# Fitting a nanobody to a Microvirga DUF6894 protein

The surface our nanobody covers belongs to a DUF6894 domain-containing protein from Microvirga. Strands, loops and helices meet there in a largely hydrophobic patch, dotted with charged side chains.

Target sequence: MADIPATMPRYNLFIYNQYKRIRYPKSFDLPDVDSARKGALKLARVFMEVVPYWSDLPPVRQDKFLVEIVDDAGELVLTVPFSEAKETKVDPAEAPPDQSKEAPPEALG

Starting nanobody: QVQLVESGGGLVQPGGSLRLSCVASGFDEDESAFTADGWFRQAPGKEREGLSRIFSFFEDYTSYSDSVKGRFTISRDNAKNTVYLQMNSLKPEDTAVYYCARYQVIPDTIRVEAYWGQGTQVTVSS

Folding the sequences together gives this model.
Amino acid sequence: MADIPATMPRYNLFIYNQYKRIRYPKSFDLPDVDSARKGALKLARVFMEVVPYWSDLPPVRQDKFLVEIVDDAGELVLTVPFSEAKETKVDPAEAPPDQSKEAPPEALG
Amino acid sequence: QVQLVESGGGLVQPGGSLRLSCVASGFDEDESAFTADGWFRQAPGKEREGLSRIFSFFEDYTSYSDSVKGRFTISRDNAKNTVYLQMNSLKPEDTAVYYCARYQVIPDTIRVEAYWGQGTQVTVSS
Repeated sequence: MADIPATMPRYNLFIYNQYKRIRYPKSFDLPDVDSARKGALKLARVFMEVVPYWSDLPPVRQDKFLVEIVDDAGELVLTVPFSEAKETKVDPAEAPPDQSKEAPPEALG
Repeated sequence: QVQLVESGGGLVQPGGSLRLSCVASGFDEDESAFTADGWFRQAPGKEREGLSRIFSFFEDYTSYSDSVKGRFTISRDNAKNTVYLQMNSLKPEDTAVYYCARYQVIPDTIRVEAYWGQGTQVTVSS
């Protein structure tokens, strides 16, 4: 494998919905903004698909949700609207969790 | 070592009330970002049914299935790390094992994991 860069950029993600801006609790050391954008899309998708709060909102409010990507200098480097995550295919590894962890063994059809 | 433990089930007459509790333990509050809690039930020979969810990330949010809307109320006591399901106007068809679940976004990987309790039996019978 080629050498790892001496320093890898660090990014912070924020979810913003016009009323509140909430910092995602982990920073990510990623090689570039494109990698951070993929993380932002993943975060938006998880929020939209697993946490039903967003899906119950009227479209005009849904359109206000986005992920901000901020570098460790505090600069906003990219904004990713939730609408972009709607068009992204879900990888099998990103699908909603199955019920295998410590759940009753019966799966419901 | 995370754990969800339901309690409060039992035998009750039609029209009666029960309050279920779900105590969560072992979760790291500093790393528990973006969690949603819910109640499910499963009657013998039937599919597991989602009943209610509670989420307070941006705004307080609750939702209910049509089968329990107006009769059941979900709530949360953050100080006790406990989620409740108040069940009123109980009917024989509410007889089931009731489970609480927590869906938690794992911060490092941005993946959702589901955790389930062992269940508590509710029997509505005359």

Every structure here, and the effect of every mutation, is computed rather than measured. Numbering runs sequentially along each chain, not by an antibody scheme. Each step mutates the incumbent, the best nanobody so far, mainly in its binding loops, CDR1, CDR2 and CDR3.

## 1. Positions 34 and 110

With Phe34 to Asp and Ile110 to Thr, does the nanobody still hold on as well? No, it is predicted to hold on far less well, so we keep the starting design.

Phe34 in CDR1 rests against target Ile15, Tyr24 and Pro25, while Ile110 in CDR3 nestles among target Tyr24, Phe28, Gly39, Lys42 and Leu43. The variant cannot be placed reliably. Polar replacements probably suit these greasy surroundings poorly.

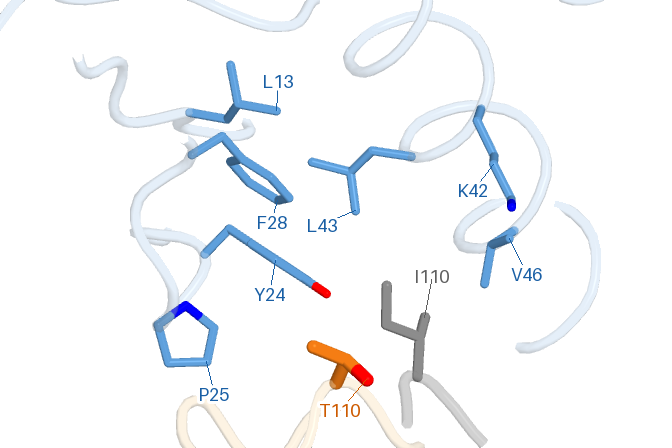
Ile110 to Thr, with the old side chain gray, the new one orange and target residues blue, including Tyr24, Phe28 and Leu43. Dashes in these pictures mark polar contacts in a single prediction; only those that persist from model to model count as bonds in the text.

## 2. Positions 34 and 59

How would you characterise Phe34 to Val with Glu59 to Ile? Strongly unfavourable: predicted binding suffers, and the incumbent stays.

Glu59 in CDR2 only grazes target Tyr53, and no dependable arrangement emerges for the variant. Valine is hydrophobic but may be too short to replace the ring at 34, though either mutation could be responsible.

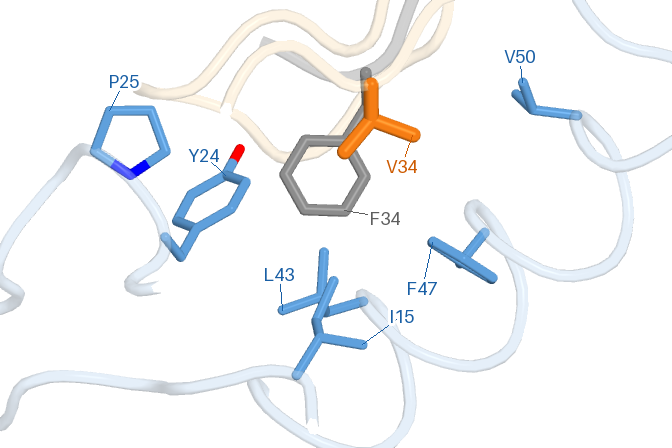
Phe34 to Val, beside target Ile15, Tyr24 and Pro25.

## 3. Positions 107 and 114

If we change Pro107 to Phe and Ala114 to Val, do we lose affinity? No, we are predicted to gain it, and both CDR3 mutations enter the incumbent.

The nanobody shifts. Phe107 keeps proline's backbone hydrogen bond to target Tyr24 and its contacts with Tyr24 and Pro25, but leaves Lys26. Val114 meets target Pro92, whereas alanine skimmed Pro97 and Lys101. An aromatic face may suit the target's tyrosine and proline rings, but we cannot divide the credit.

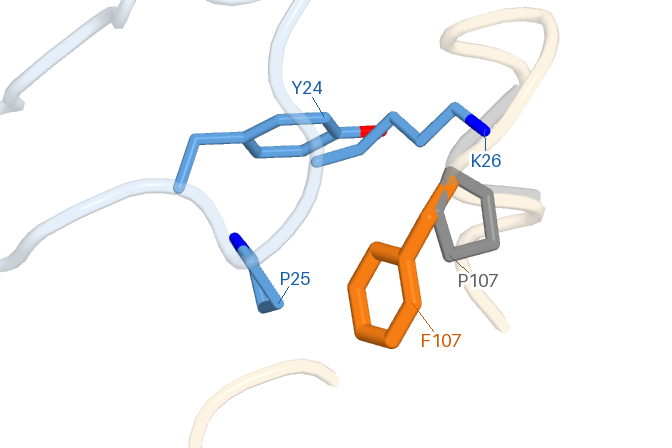
Pro107 to Phe, beside target Tyr24, Pro25 and Lys26.

## 4. Positions 110 and 113

Is a variant with Ile110 to Val and Glu113 to Tyr worse at binding than the incumbent? Yes, far worse by prediction, so we discard it.

Glu113 has no stable partner in the incumbent, while Ile110 sits between the target's Tyr24 loop and Leu43 helix. The variant's placement is uncertain. Valine may underfill that space, or the bulky tyrosine may interfere.

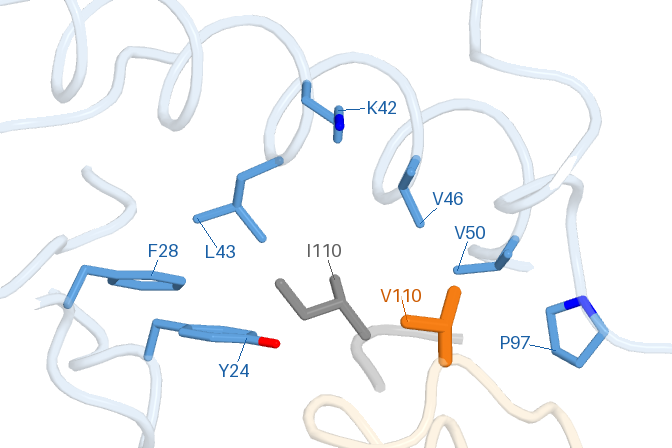
Ile110 to Val, among target Tyr24, Phe28, Lys42 and Leu43.

## 5. Positions 58 and 113

After Phe58 to Asn and Glu113 to Asp, is the hold as good as before? No, the modelled hold is much weaker, and neither is kept.

Phe58 in CDR2 lies among target Ile15, Asn17, Lys20, Ile22 and Phe65, with a backbone hydrogen bond to Lys20. No trustworthy complex emerges for the variant. Since Glu113 lacks a regular partner, losing the ring is the likelier cause.

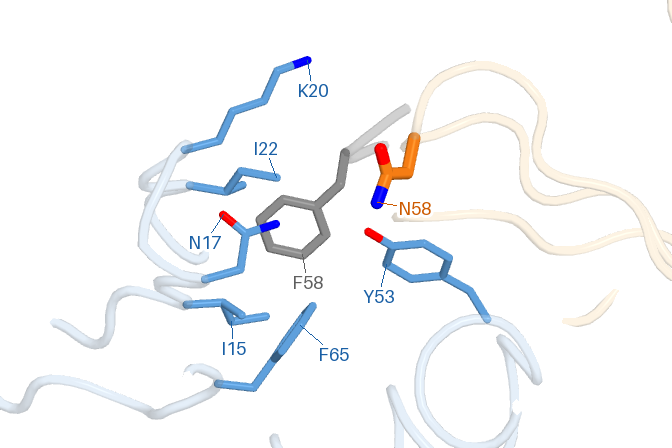
Phe58 to Asn, overlaid on the earlier design's pose, near target Ile15, Ile22 and Phe65.

## 6. Positions 34 and 36

What is the effect of Phe34 to Trp with Ala36 to Val? Favourable: predicted binding improves, and this becomes the incumbent.

In the previous incumbent, Phe34 touches target Ile22, Tyr24 and Pro25. Tryptophan keeps these and reaches Ile15 and Leu43. Val36 settles against target Val50, which alanine only brushed. Both CDR1 mutations add hydrophobic bulk, plausibly filling the interface better.

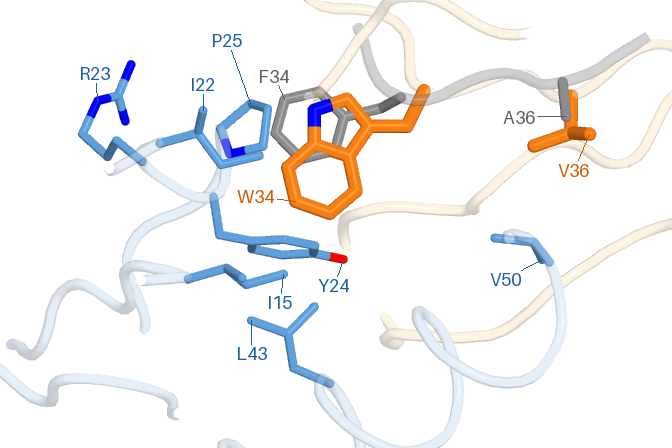
Phe34 to Trp and Ala36 to Val, with target Ile15, Ile22, Tyr24, Leu43 and Val50.

## 7. Positions 55, 58, 107 and 108

Do we lose affinity with Phe55 to His, Phe58 to Asn, Phe107 to Val and Asp108 to Ala? Yes, computed affinity falls steeply, and the incumbent stands.

The nanobody docks differently. Residue 55 keeps target Tyr53 but trades Val51 for Leu57 and a hydrogen bond to Asp56. Residue 58 abandons its pocket for target Tyr19, and 107 moves from target Tyr24 and Pro25 to Ile15 and Ile22. Ala108 touches target Pro25, without aspartate's salt bridge to Lys26. The new contacts apparently cannot replace the old.

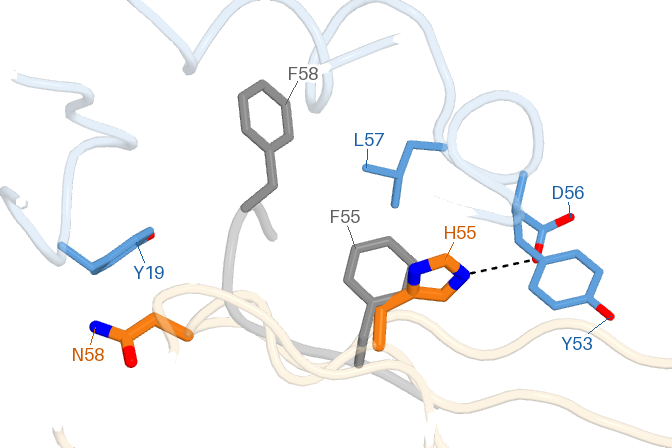
Phe58 to Asn and Phe55 to His, with the old binder overlaid on the new pose, near target Tyr19, Tyr53 and Asp56.

## 8. Positions 30, 35, 57 and 111

Take Asp30 to Glu, Thr35 to Ala, Phe57 to Ile and Arg111 to Thr: is binding worse? No, it is predicted to be better, and all four are carried forward.

Glu30 newly reaches target Pro25, while residue 35 has no lasting contact either way. Ile57 keeps target Phe47 but releases Val51. Thr111, like arginine, hardly meets the target, but removing a positive charge near target Lys42 may help.

Elsewhere, Ile106 gains a backbone hydrogen bond to target Tyr24, and Val105 moves there from target Val46. Trp34 loses target Ile15, and Glu59 its hydrogen bond to target Tyr53. No single mutation can claim the gain.

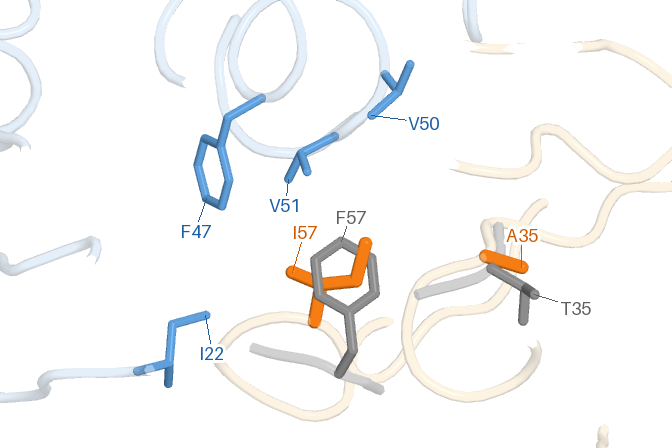
Phe57 to Ile and Thr35 to Ala, with target Ile22, Phe47, Val50 and Val51.

## 9. Positions 53, 107, 111 and 114

Does the nanobody hold on as well with Arg53 to Phe, Phe107 to Lys, Thr111 to Gln and Val114 to Tyr? No, we expect a far poorer hold, and keep the incumbent.

Arg53 leans on target Pro52, and Phe107 on target Tyr24 and Pro25; the other two make little contact. The variant finds no convincing position, so blaming 53 or 107 is only an inference.

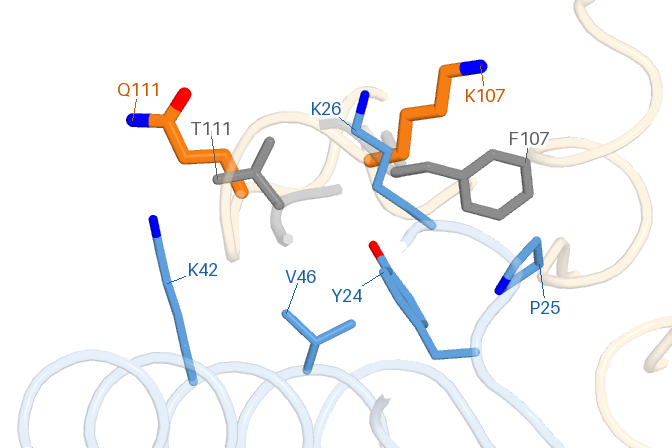
Phe107 to Lys and Thr111 to Gln, overlaid on the earlier design's pose, near target Tyr24, Pro25 and Lys42.

## 10. Positions 34 and 105

How would you describe Trp34 to Leu with Val105 to Phe? Very unfavourable for predicted binding, so both are dropped.

Leu34 retains target Ile22 but loses Tyr24 and Pro25, and residue 105 switches from target Tyr24 to Phe47. As the nanobody shifts, Tyr61 gains target Leu57, but Arg53 and Phe55 lose target Pro52, and Phe58 loses target Ile15. This again suggests that 34 needs a broad ring.

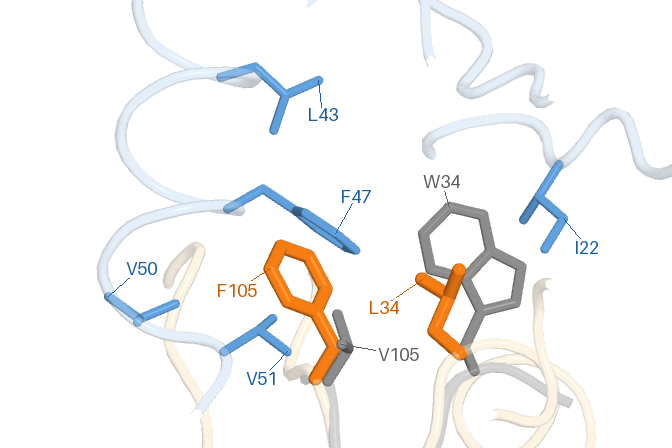
Trp34 to Leu and Val105 to Phe, with the old binder overlaid on the new pose, near target Ile22 and Phe47.

## 11. Positions 58 and 103

If we change Phe58 to Leu and Tyr103 to Phe, does affinity drop? Yes, predicted affinity falls, and the incumbent remains.

Leu58 still touches target Lys20 and Ile22, but loses Ile15, Asn17, Phe47, Phe65 and the backbone hydrogen bond. Phe55 also loses target Pro52. Residue 103, previously unengaged, merely grazes target Val50. Leucine seems to fill the pocket only partly.

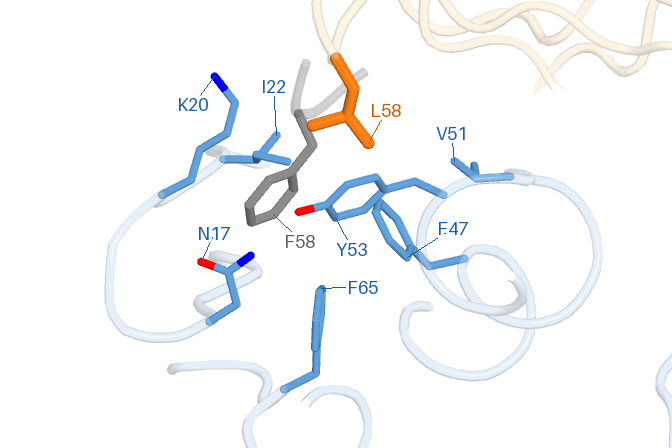
Phe58 to Leu, among target Lys20, Ile22, Phe47 and Phe65.

## 12. Positions 56 and 61

Is binding worse with Ser56 to Thr and Tyr61 to Gly? No, the two designs are predicted to be comparable, and the incumbent is retained.

Residue 56 has no consistent contact in either. Glycine gives up Tyr61's contacts with target Pro52 and Tyr53 and its hydrogen bond to Asp56, while the nanobody's Phe40 picks up target Gln99. Even a hydrogen-bonded contact can apparently be spared or compensated.

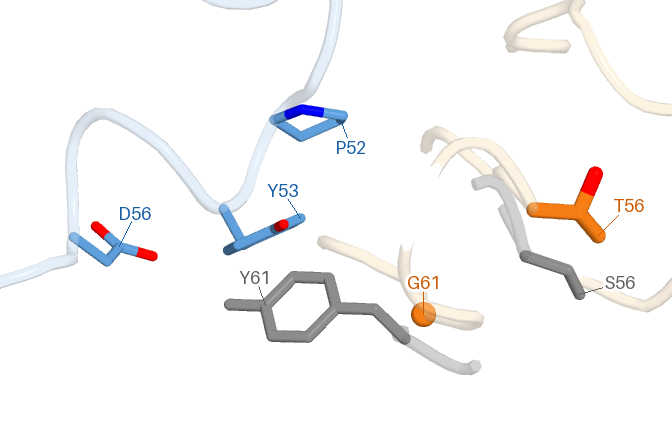
Tyr61 to Gly and Ser56 to Thr, with target Pro52, Tyr53 and Asp56.

## 13. Positions 58 and 114

With Phe58 to Tyr and Val114 to Gln, is the hold as firm? No, the computed hold is far weaker, and we keep neither.

Tyr58 retains only target Ile22, and the previously free residue 114 just brushes target Lys101. The nanobody shifts, losing hydrogen bonds to target Asp56 and Tyr24, along with Glu30's contact. Perhaps the pocket cannot accommodate the added hydroxyl.

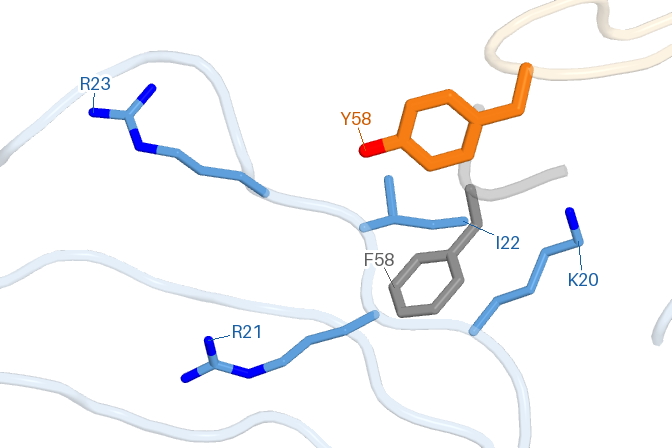
Phe58 to Tyr, with the old binder overlaid on the new pose, near target Lys20 and Ile22.

## 14. Positions 30, 58, 106 and 107

What do Glu30 to Asp, Phe58 to Leu, Ile106 to Leu and Phe107 to Ile do together? Predicted binding suffers greatly, and the incumbent stays.

Asp30 loses target Pro25, Leu58 keeps only target Phe47, and Leu106 loses the backbone bond to target Tyr24. Ile107 preserves phenylalanine's contacts and adds target Lys26. The nanobody shifts, trading other contacts too. The loss exceeds that in step 11, suggesting that Leu58 is not the whole explanation.

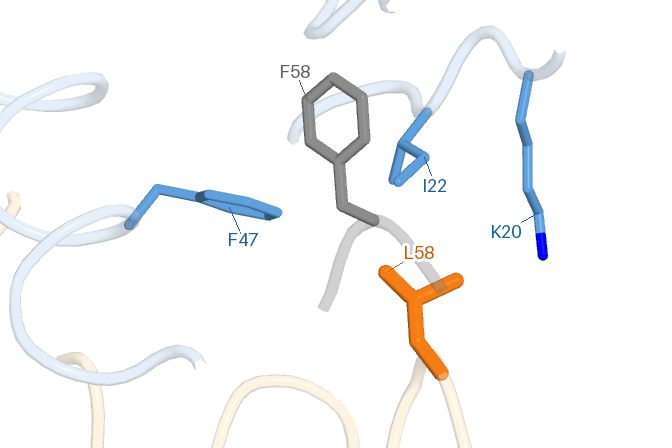
Phe58 to Leu, with the old binder overlaid on the new pose, near target Lys20, Ile22 and Phe47.

## 15. Positions 34, 55, 103 and 113

Do Trp34 to Ile, Phe55 to Val, Tyr103 to Met and Glu113 to Asp cost affinity? Yes, modelled affinity falls sharply, and none is adopted.

The nanobody sits differently. Ile34 keeps only target Ile22, and Val55 scarcely reaches target Tyr53, where phenylalanine covered Val51 through Tyr53. Met103 newly meets target Pro52 and Tyr53, while residue 113 stays unengaged. Losing the rings at 34 and 55 plausibly unseats the binder.

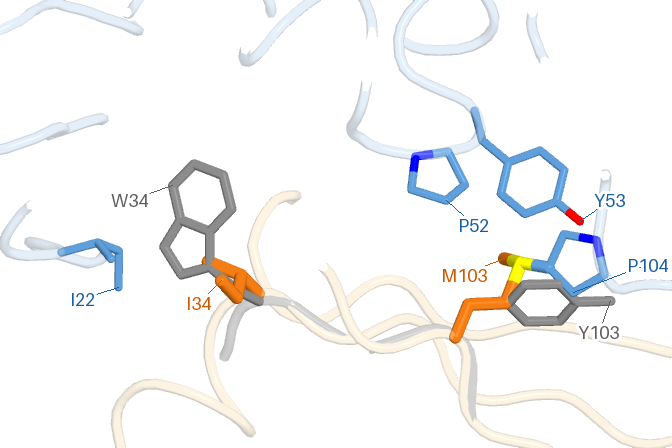
Trp34 to Ile and Tyr103 to Met, with the old binder overlaid on the new pose, near target Ile22, Pro52 and Tyr53.

## 16. Positions 53, 58, 108 and 111

Is a variant with Arg53 to Asp, Phe58 to Ile, Asp108 to Trp and Thr111 to Gln worse than the incumbent? Yes, its predicted binding is far worse, and it is set aside.

Thr111 is peripheral, but the others supply a contact with target Pro52, the pocket-filling ring and the salt bridge to target Lys26. Without a reliable complex, the contacts cannot tell us which change matters most.

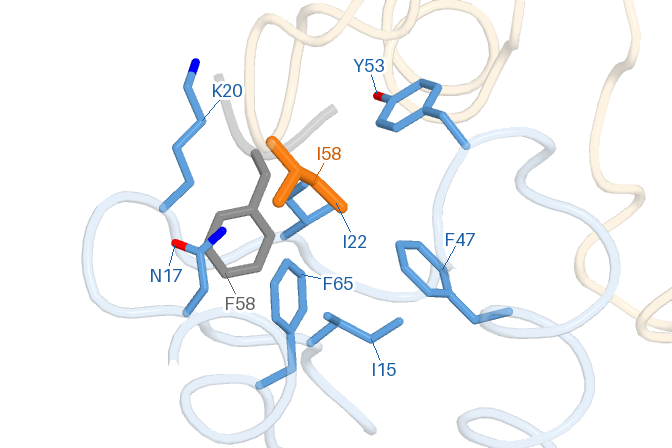
Phe58 to Ile, among target Ile15, Ile22, Phe47 and Phe65.

## What this target wants

The best design comes from step 8 and is predicted to bind far better than the start, with a confidently modelled interface. It carries Asp30 to Glu, Phe34 to Trp, Thr35 to Ala, Ala36 to Val, Phe57 to Ile, Pro107 to Phe, Arg111 to Thr and Ala114 to Val.

Final sequence: QVQLVESGGGLVQPGGSLRLSCVASGFDEEESAWAVDGWFRQAPGKEREGLSRIFSIFEDYTSYSDSVKGRFTISRDNAKNTVYLQMNSLKPEDTAVYYCARYQVIFDTITVEVYWGQGTQVTVSS

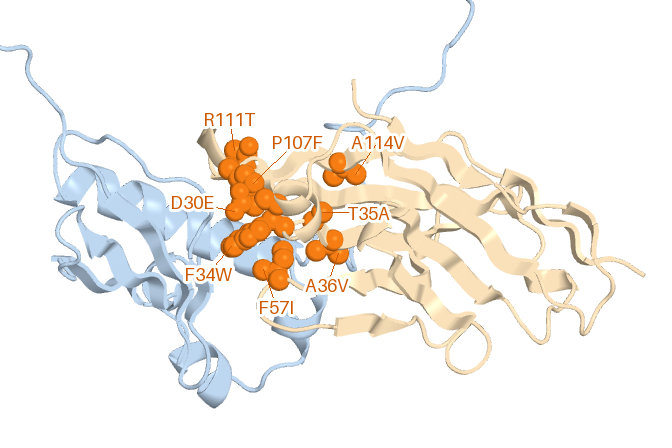
The final complex, with the target pale blue, the binder pale orange and side chains that differ from the start as orange spheres.

Because mutations always come in groups here, each preference is an inference. The predictions favour phenylalanine at binder position 58, in the pocket lined by target Ile15, Ile22, Phe47 and Phe65. They favour aromatic faces at 34 and 107 against target Tyr24 and Pro25, and isoleucine at 110 beside target Phe28 and Leu43. Supporting these are Phe55 over target Val51 through Tyr53, Asp108 paired with target Lys26, and CDR3 backbone hydrogen bonds to target Tyr24 and Lys42. The binder's Tyr61 appears negotiable.

The predictions argue against polar or aliphatic replacements at 58, and even tyrosine there. They also discourage smaller, non-aromatic residues at 34 and any trimming of Ile110.